# Design review of a nanobody against a cupin domain-containing protein

Target sequence: MSDATGVHATLADFDETGLALDEAIWREAEWGEMRVGYETYLQDFDDAPLLKGLPNDRCQCPHWGYLLSGRMTVLYADHEEVVEAGEIYYMAPDHTIEIDAGTVLIEFSPKDEFRKTAEVGERNLAELEDKQRETER

Starting nanobody (VHH) sequence: QLQLVESGGGLVQPGGSLRLSCEASGFISFIDANYWYRQAPGKQRELVAFIFDNGSTGYADSVKGRFTISRDNAKNTVYLQMNSLRPEDTAIYYCVTLALDGGEYGLYWGKGTPVTVSS

A model of the two together, with the target as the first chain:
Amino acid sequence: MSDATGVHATLADFDETGLALDEAIWREAEWGEMRVGYETYLQDFDDAPLLKGLPNDRCQCPHWGYLLSGRMTVLYADHEEVVEAGEIYYMAPDHTIEIDAGTVLIEFSPKDEFRKTAEVGERNLAELEDKQRETER
Amino acid sequence: QLQLVESGGGLVQPGGSLRLSCEASGFISFIDANYWYRQAPGKQRELVAFIFDNGSTGYADSVKGRFTISRDNAKNTVYLQMNSLRPEDTAIYYCVTLALDGGEYGLYWGKGTPVTVSS
């Protein structure tokens, strides 16, 4: 990485698709020590099933972001917070999220903590897809 | 406000081809991405294909090698070329555009165009 050069990008400049589900498409990159996501939610999305196995079955990765469009509910153990379009947010550890269809956001997360959550989520997603396949028989 | 109009759907025999079009109209400042989704009766919507502003594309595994997404920026139109069609491709196909519409950034959905693949 050149010390003389930063990074600026639009959605099109992200090379990697992180998550591609019917509900959501994540375009992402690692900039310095941060995972940067440009996330589009085409259907309602609930991450709780993907977080099983993490401490408290909730995401422990903090997030900083901006909601370009739509609406997101962040659920903590004893309260919830609603983020609306046009708002900058900080999402503390120990949360789950429910995101309305039509939501577009950008999000910054510590890359190592994000990767820990993502690995659990990938395992849970694979298991859910296997169960869905068996039920449709 | 930005409106999307799909066309090109219809009834086709297995092995046939169709080309779907989605024309965006209204005041459009910028288009970031275009998507095709489909929904079969009794099923959830599924992603079919997408194309970003720089021309990069992606496809669902079920359609790779048979479907091609493309865009004509001068016409604000996105296409889905569907070849070697199968009965399981039967669905309502929706065009979705991520765009800035004069001052409102977000996702815009078409009303859908039905495609039936049947003998």

The site on this cupin domain-containing protein spanned strand residues including Ile25, Arg27, Tyr38, Thr40 and Val104, along with Leu11 and Ala12 in a helix and Asp22, Leu42 and Gln43 in loops. In the starting design, the binder's CDR1 and CDR2 met the helix and Ile25, CDR3 lay across the strands around Val104, and framework residues reached the loops. Numbering runs sequentially along each chain and follows no antibody scheme.

All structures and binding effects described here were computed, not measured. Each trial altered the working design, meaning the best-ranked sequence up to that point.

## CDR2, its neighbours and the target's helix

Trial 1 made F52L/N54S in CDR2. The binder's Phe52 had rested against the target's Leu11, Ala12 and Arg27, while Asn54 touched Ala12 and hydrogen-bonded to its backbone. Introducing the pair sharply lowered predicted affinity. The variant could not be placed reliably on the target. Shortening both side chains may have withdrawn support from the helix, though their effects could not be separated.

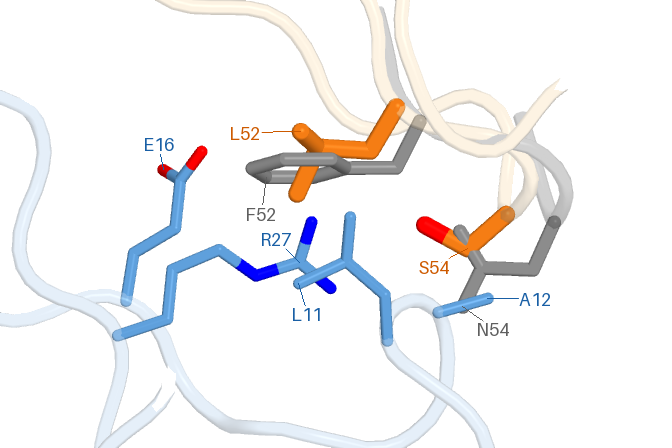
F52L/N54S, with old side chains in gray, new ones in orange, and target residues including Leu11, Ala12 and Arg27 in blue. These views use one predicted model apiece and draw its polar contacts as dashes; only those that persist from model to model count as bonds in the text.

Trial 2 tested F52W alone, enlarging the ring that met the target's Leu11, Ala12 and Arg27. The model suggested that this left affinity lower than before. No dependable binding geometry emerged. Tryptophan is also aromatic and largely nonpolar, so the size or shape of the ring probably mattered.

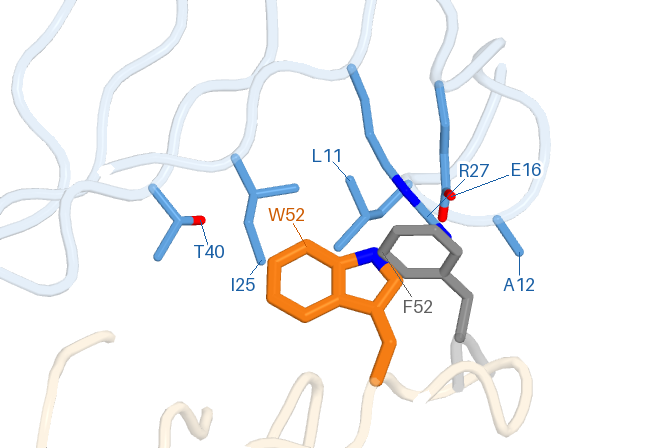
F52W among the target's Leu11, Ala12, Ile25 and Arg27.

Trial 3, D32V/F52W, combined that tryptophan with a substitution at the binder's Asp32, a CDR1 residue in contact with the target's Leu11. Grafting both onto the working design greatly loosened its predicted grip. The new contacts were uncertain, but the loss exceeded that of F52W alone, suggesting that a branched, uncharged valine at position 32 added a cost in this background.

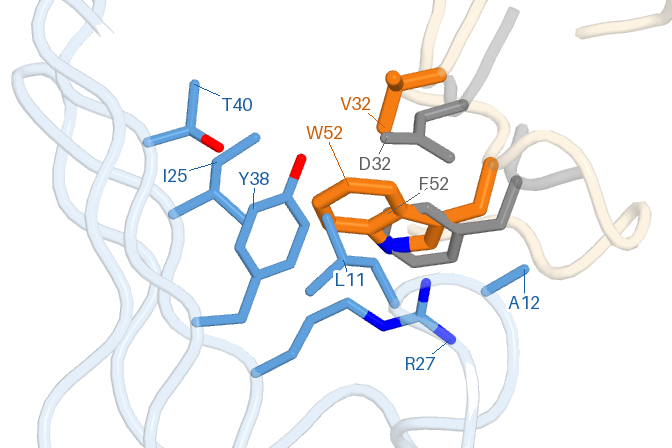
D32V/F52W beside the target's Leu11, Ala12, Arg27 and Tyr38.

Trial 4 made Y35L, replacing a CDR1 tyrosine that lay against the target's Ile25 and Leu42. Introducing leucine lowered predicted affinity by a large margin and left the binding mode unresolved. Leucine is hydrophobic too, but it probably lacked the reach and flat face needed to cover both target side chains.

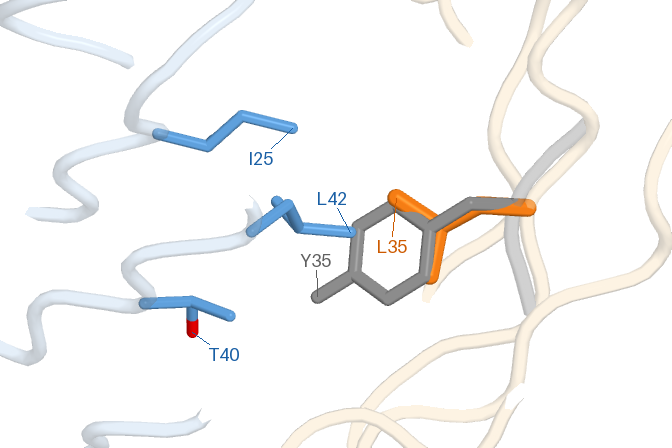
Y35L laid onto the earlier design's pose, with the target's Ile25, Thr40 and Leu42.

Trial 5, F52M/S56Q, changed the binder's ring beside the target helix together with its Ser56, which only grazed the target's Arg27. The model put affinity lower than before, without settling on a trustworthy complex. A flexible methionine may have been an imperfect stand-in for a rigid ring, although the longer glutamine could also have contributed.

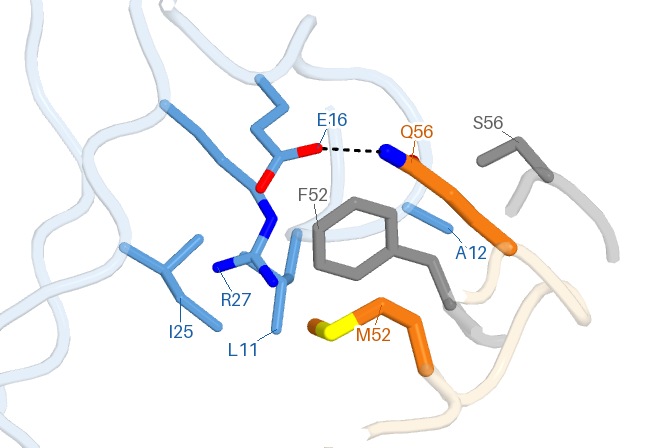
F52M/S56Q near the target's Ala12, Glu16, Ile25 and Arg27.

Trial 6 made F52K/L107F. Besides Phe52, this changed the binder's Leu107, which sat in CDR3 against the target's Thr40, Leu42, Gly102 and Val104. Grafting in the pair left the modelled grip much looser, with no reliable contacts to inspect. Lysine may have been repelled by the target's Arg27, and phenylalanine may have been too bulky for the strand surface.

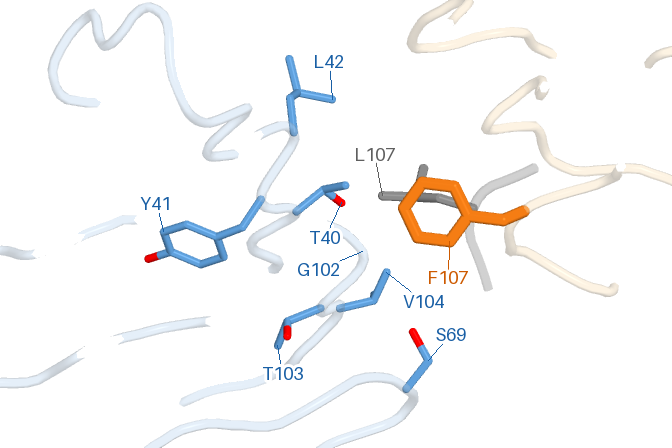
L107F against the target's Thr40, Leu42, Gly102 and Val104.

Trial 7 made N54G/G102D. The binder's Asn54 had hydrogen-bonded to the backbone of the target's Ala12, whereas the binder's own Gly102 had no lasting contact. Introducing these substitutions raised predicted affinity, and both entered the working design. Gly54 only brushed the target's Ala12, Asp102 found no steady partner, and Phe52 lost its contact with the target's Leu11. The contacts did not explain the gain. Glycine may have eased the CDR2 turn, but neither substitution was tested alone.

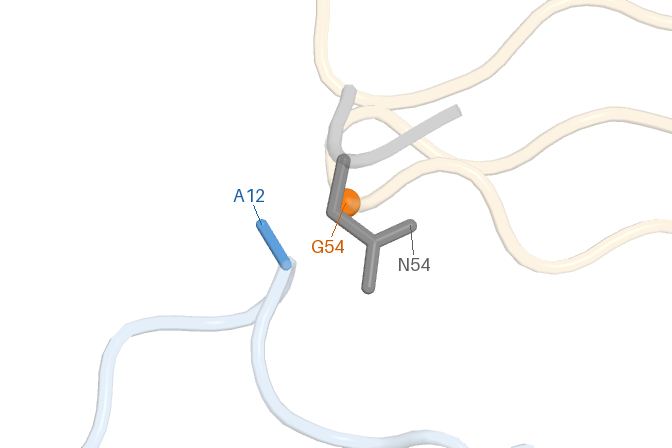
N54G next to the target's Ala12.

## The surface around the target's Ile25, Arg27 and Tyr38

Trial 8, F50R/F52I, replaced two CDR2 rings. In the updated working design both touched the target's Ile25, and Phe52 also lay along the target's Arg27. The model suggested that affinity fell far below its previous level, and it offered no firm placement. Removing nonpolar cover from Ile25 while bringing a positive charge to it was a plausible cause.

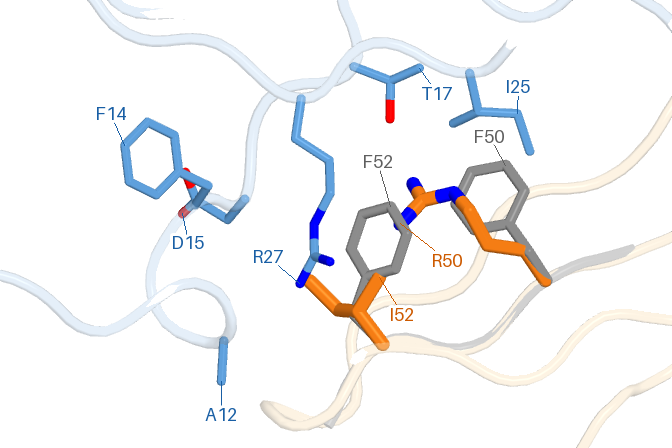
F50R/F52I laid onto the earlier design's pose, with the target's Asp15, Thr17, Ile25 and Arg27.

Trial 9 made D32M/F52Y. The binder's Asp32 had made only glancing contact with the target's Leu11, Arg27 and Tyr38, while Phe52 leaned on Ile25 and Arg27. Grafting the pair onto the working design greatly weakened its predicted grip. The bound arrangement was uncertain. Tyrosine's hydroxyl may have lacked room, or methionine may have cost a useful negative charge near Arg27.

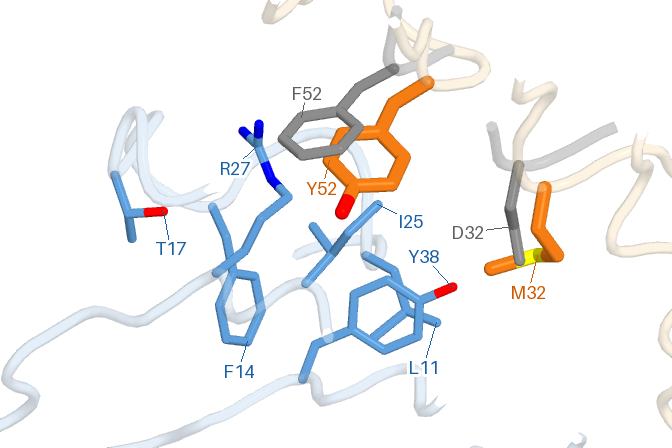
D32M/F52Y among the target's Leu11, Ile25, Arg27 and Tyr38.

Trial 10, F52I/Y105W, again removed the ring from the target's Ile25 and Arg27. It also changed the binder's Tyr105, which hydrogen-bonded to the target's Tyr38 and touched Leu68 and Val104. Introducing both lowered computed affinity steeply and gave no credible complex. Tryptophan's bulk and lack of a hydroxyl may have hurt, but the loss of Phe52 might have been enough by itself.

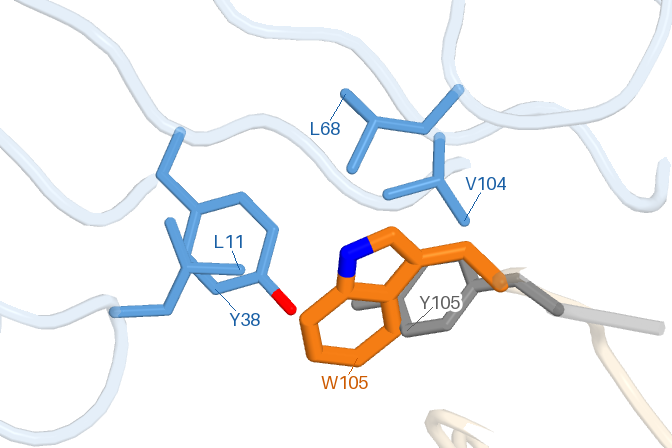
Y105W beside the target's Leu11, Tyr38, Leu68 and Val104.

Trial 11 made D32W/S56V at two lightly engaged binder positions, with Asp32 skimming the target's Leu11, Arg27 and Tyr38, and Ser56 just reaching its Asp15. The model left affinity far lower than before and could not position the variant with confidence. Both original residues were small, polar and near charged target groups, a setting that probably suited hydrophobic replacements poorly.

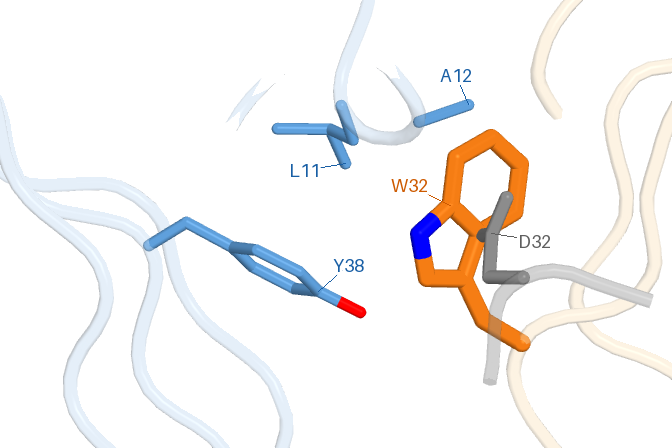
D32W near the target's Leu11, Ala12 and Tyr38.

## CDR3 on the strands and CDR2 at the target's Asp15

Trial 12 tested L107I alone. The binder's Leu107 by then touched the target's Thr40, Leu42 and Gly102. Grafting isoleucine onto the working design greatly improved its predicted grip, and the substitution was carried forward.

Ile107 kept those contacts and added the target's Val104. In CDR1, Phe30 and Asp32 came against the target's Ala12, and Asp32 formed a salt bridge with its Arg27. Meanwhile the binder's Tyr105 gave up its hydrogen bond to the target's Tyr38 and its contact with Val104. Isoleucine is the same size as leucine but branches closer to the backbone. That shape probably fitted the strands better and let the whole binder settle differently, which would account for changes in another loop.

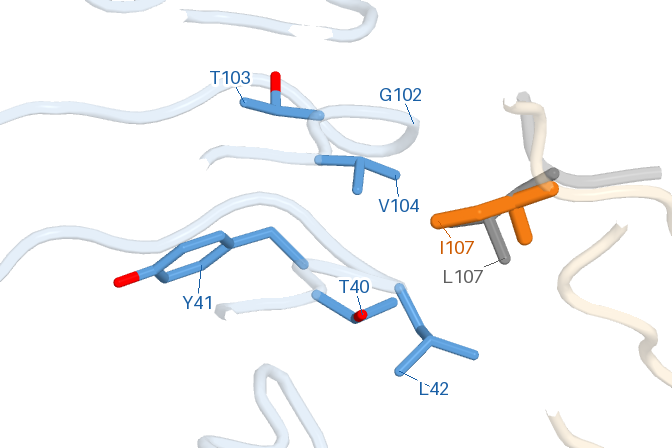
L107I against the target's Thr40, Leu42, Gly102 and Val104.

Trial 13, S56T/I107L, put leucine back on that strand patch and added a methyl group to the binder's Ser56, which now hydrogen-bonded to both the backbone and side chain of the target's Asp15. Introducing the pair sharply reduced predicted affinity. Thr56 scarcely reached Asp15, Leu107 lost the target's Val104, and CDR1 lost its packing against Ala12 and Tyr38. New contacts from the binder's Asp53 to Ala12 and Tyr105 to Val104 did not compensate. Given the previous trial, leucine probably explained much of the loss, and threonine may have added to it by crowding the Asp15 loop.

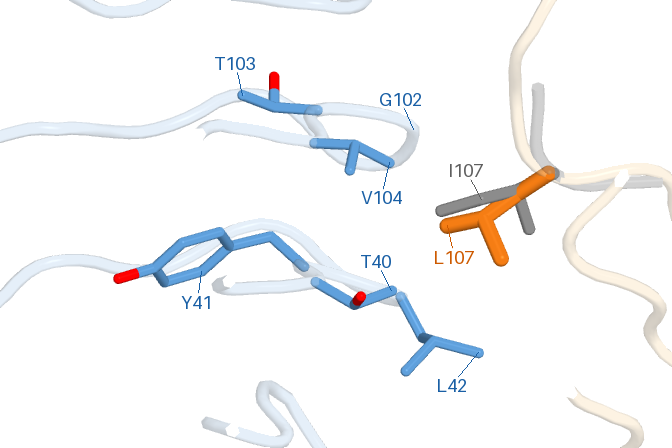
I107L with the target's Thr40, Leu42, Gly102 and Val104.

Trial 14, D53A/D101V, removed two acidic side chains from the binder. Asp53 had lightly touched the target's Ala12, and Asp101 had no persistent partner. The model suggested that affinity was higher than before, so both substitutions joined the working design. The new residues were no more engaged than the old, although Ser56 now nestled against the target's Asp15. Less negative charge may have reduced repulsion from this acidic target, but direct contacts explained little and neither substitution could be credited separately.

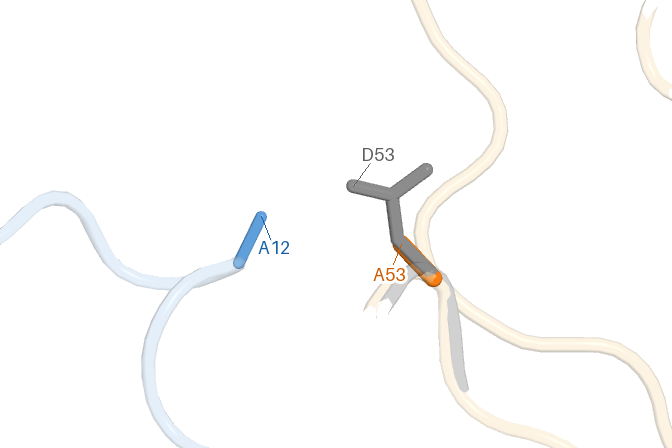
D53A next to the target's Ala12.

## The nonpolar contacts at the target's Ile25 and Leu42

Trial 15 made F52D/L98Y. The binder's Phe52 now lay against the target's Asp15, Ile25 and Arg27, while Leu98 in CDR3 had marginal contact with the target's Arg27, Tyr38, Thr40 and Val104. Grafting in both severely loosened the modelled grip, leaving no dependable structure. Aspartate probably sacrificed nonpolar contact and faced repulsion from Asp15, despite the nearby arginine. Tyrosine may also have crowded the strands.

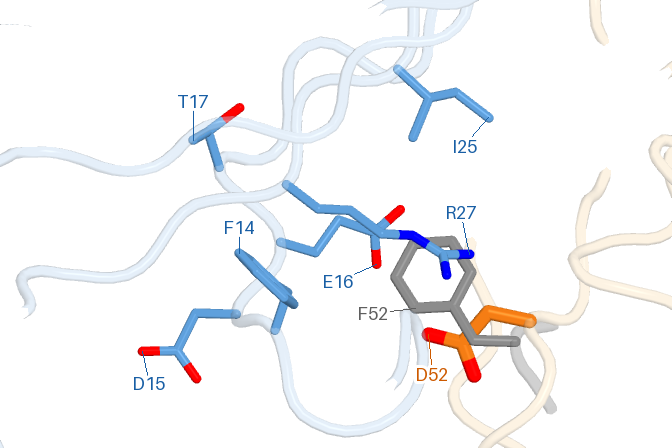
F52D among the target's Asp15, Glu16, Ile25 and Arg27.

Trial 16 tested F50E alone, replacing the binder ring that covered the target's Thr17 and Ile25. Introducing glutamate greatly lowered predicted affinity. Its contacts could not be established, but burying a carboxylate against isoleucine would cost it hydration with little in return, and the target's acidic surroundings may have added to the penalty.

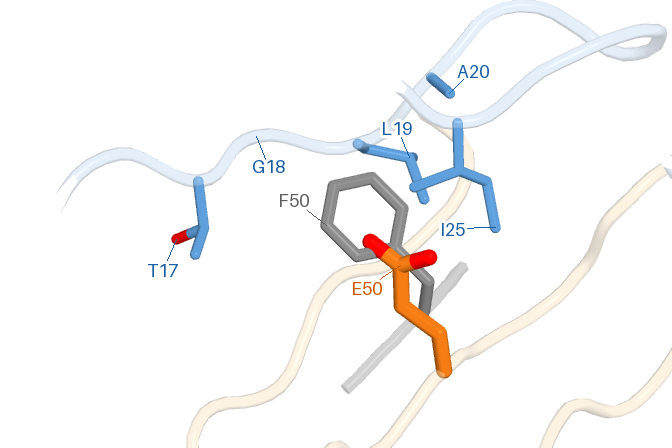
F50E beside the target's Thr17, Ala20 and Ile25.

Trial 17, Y35K/V96W, changed two binder residues that touched the target's Leu42, with Tyr35 also reaching its Ile25. The model placed affinity far lower than before and produced no convincing binding mode. Lysine would bring charge to a nonpolar patch, while tryptophan may have overfilled the space that valine occupied.

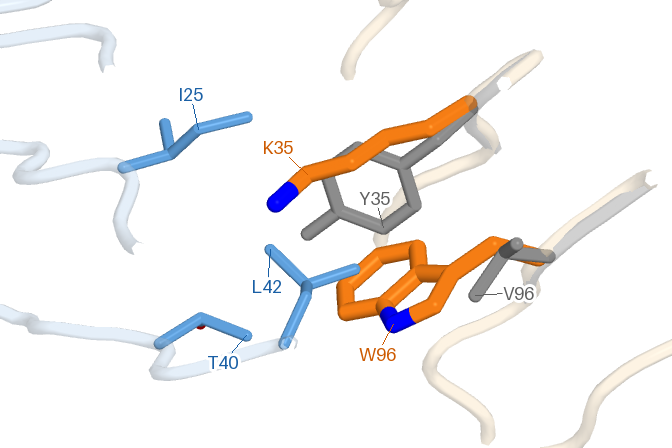
Y35K/V96W laid onto the earlier design's pose, with the target's Ile25, Thr40 and Leu42.

Trial 18 made F52E/V96K, replacing the binder's ring at the target's Asp15, Ile25 and Arg27 and its valine at the target's Leu42. Grafting the pair onto the working design left its expected grip much weaker. The geometry was again unreliable. Placing charges at two hydrophobic contacts was the likely problem, though the share of each was unknown.

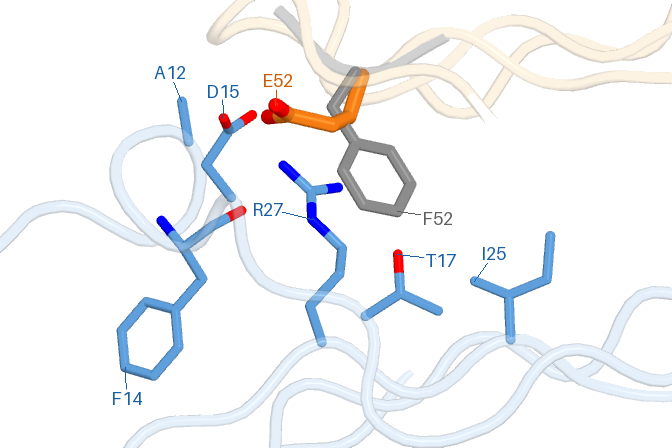
F52E laid onto the earlier design's pose, with the target's Asp15, Thr17, Ile25 and Arg27.

## The interface as a whole

The best-ranked design was the one from trial 14. It carried D53A/N54G/D101V/G102D/L107I and was predicted, with a confidently modelled interface, to bind far better than the start.

Final sequence: QLQLVESGGGLVQPGGSLRLSCEASGFISFIDANYWYRQAPGKQRELVAFIFAGGSTGYADSVKGRFTISRDNAKNTVYLQMNSLRPEDTAIYYCVTLALVDGEYGIYWGKGTPVTVSS

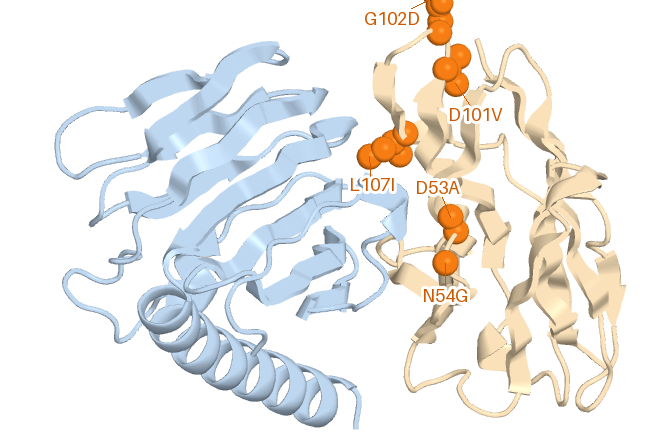
The whole final complex, with the target in pale blue, the binder in pale orange and side chains that differ from the start as orange spheres.

The predictions favored a binder that covered the target's Ile25 and Leu42 with aromatic and aliphatic side chains. The binder's Tyr35 spanned both, Leu47, Phe50 and Phe52 met Ile25, and Tyr37, Val96 and Trp109 met Leu42. The clearest preference was for isoleucine over leucine at binder position 107, against the target's Thr40, Gly102 and Val104.

Around that core, the favored design used small polar residues. Its Asp32 paired with the target's Arg27 and hydrogen-bonded to Tyr38, and its Ser56 bonded to the target's Asp15. Framework residues Tyr37 and Leu47 also bonded to the target's Asp22, though they were never varied. The substitutions N54G/G102D and D53A/D101V were supported only as pairs.

The predictions argued against charge at the binder's nonpolar contacts, most directly at position 50, and against shrinking Tyr35 to leucine. Every variant that replaced Phe52 ranked lower, even with another aromatic residue, although only tryptophan was tested alone. Hydrophobic replacements for Asp32 and extra bulk at binder positions 56, 96, 98, 105 and 107 also appeared only in lower-ranked variants, but always beside another substitution, so those cautions were less certain.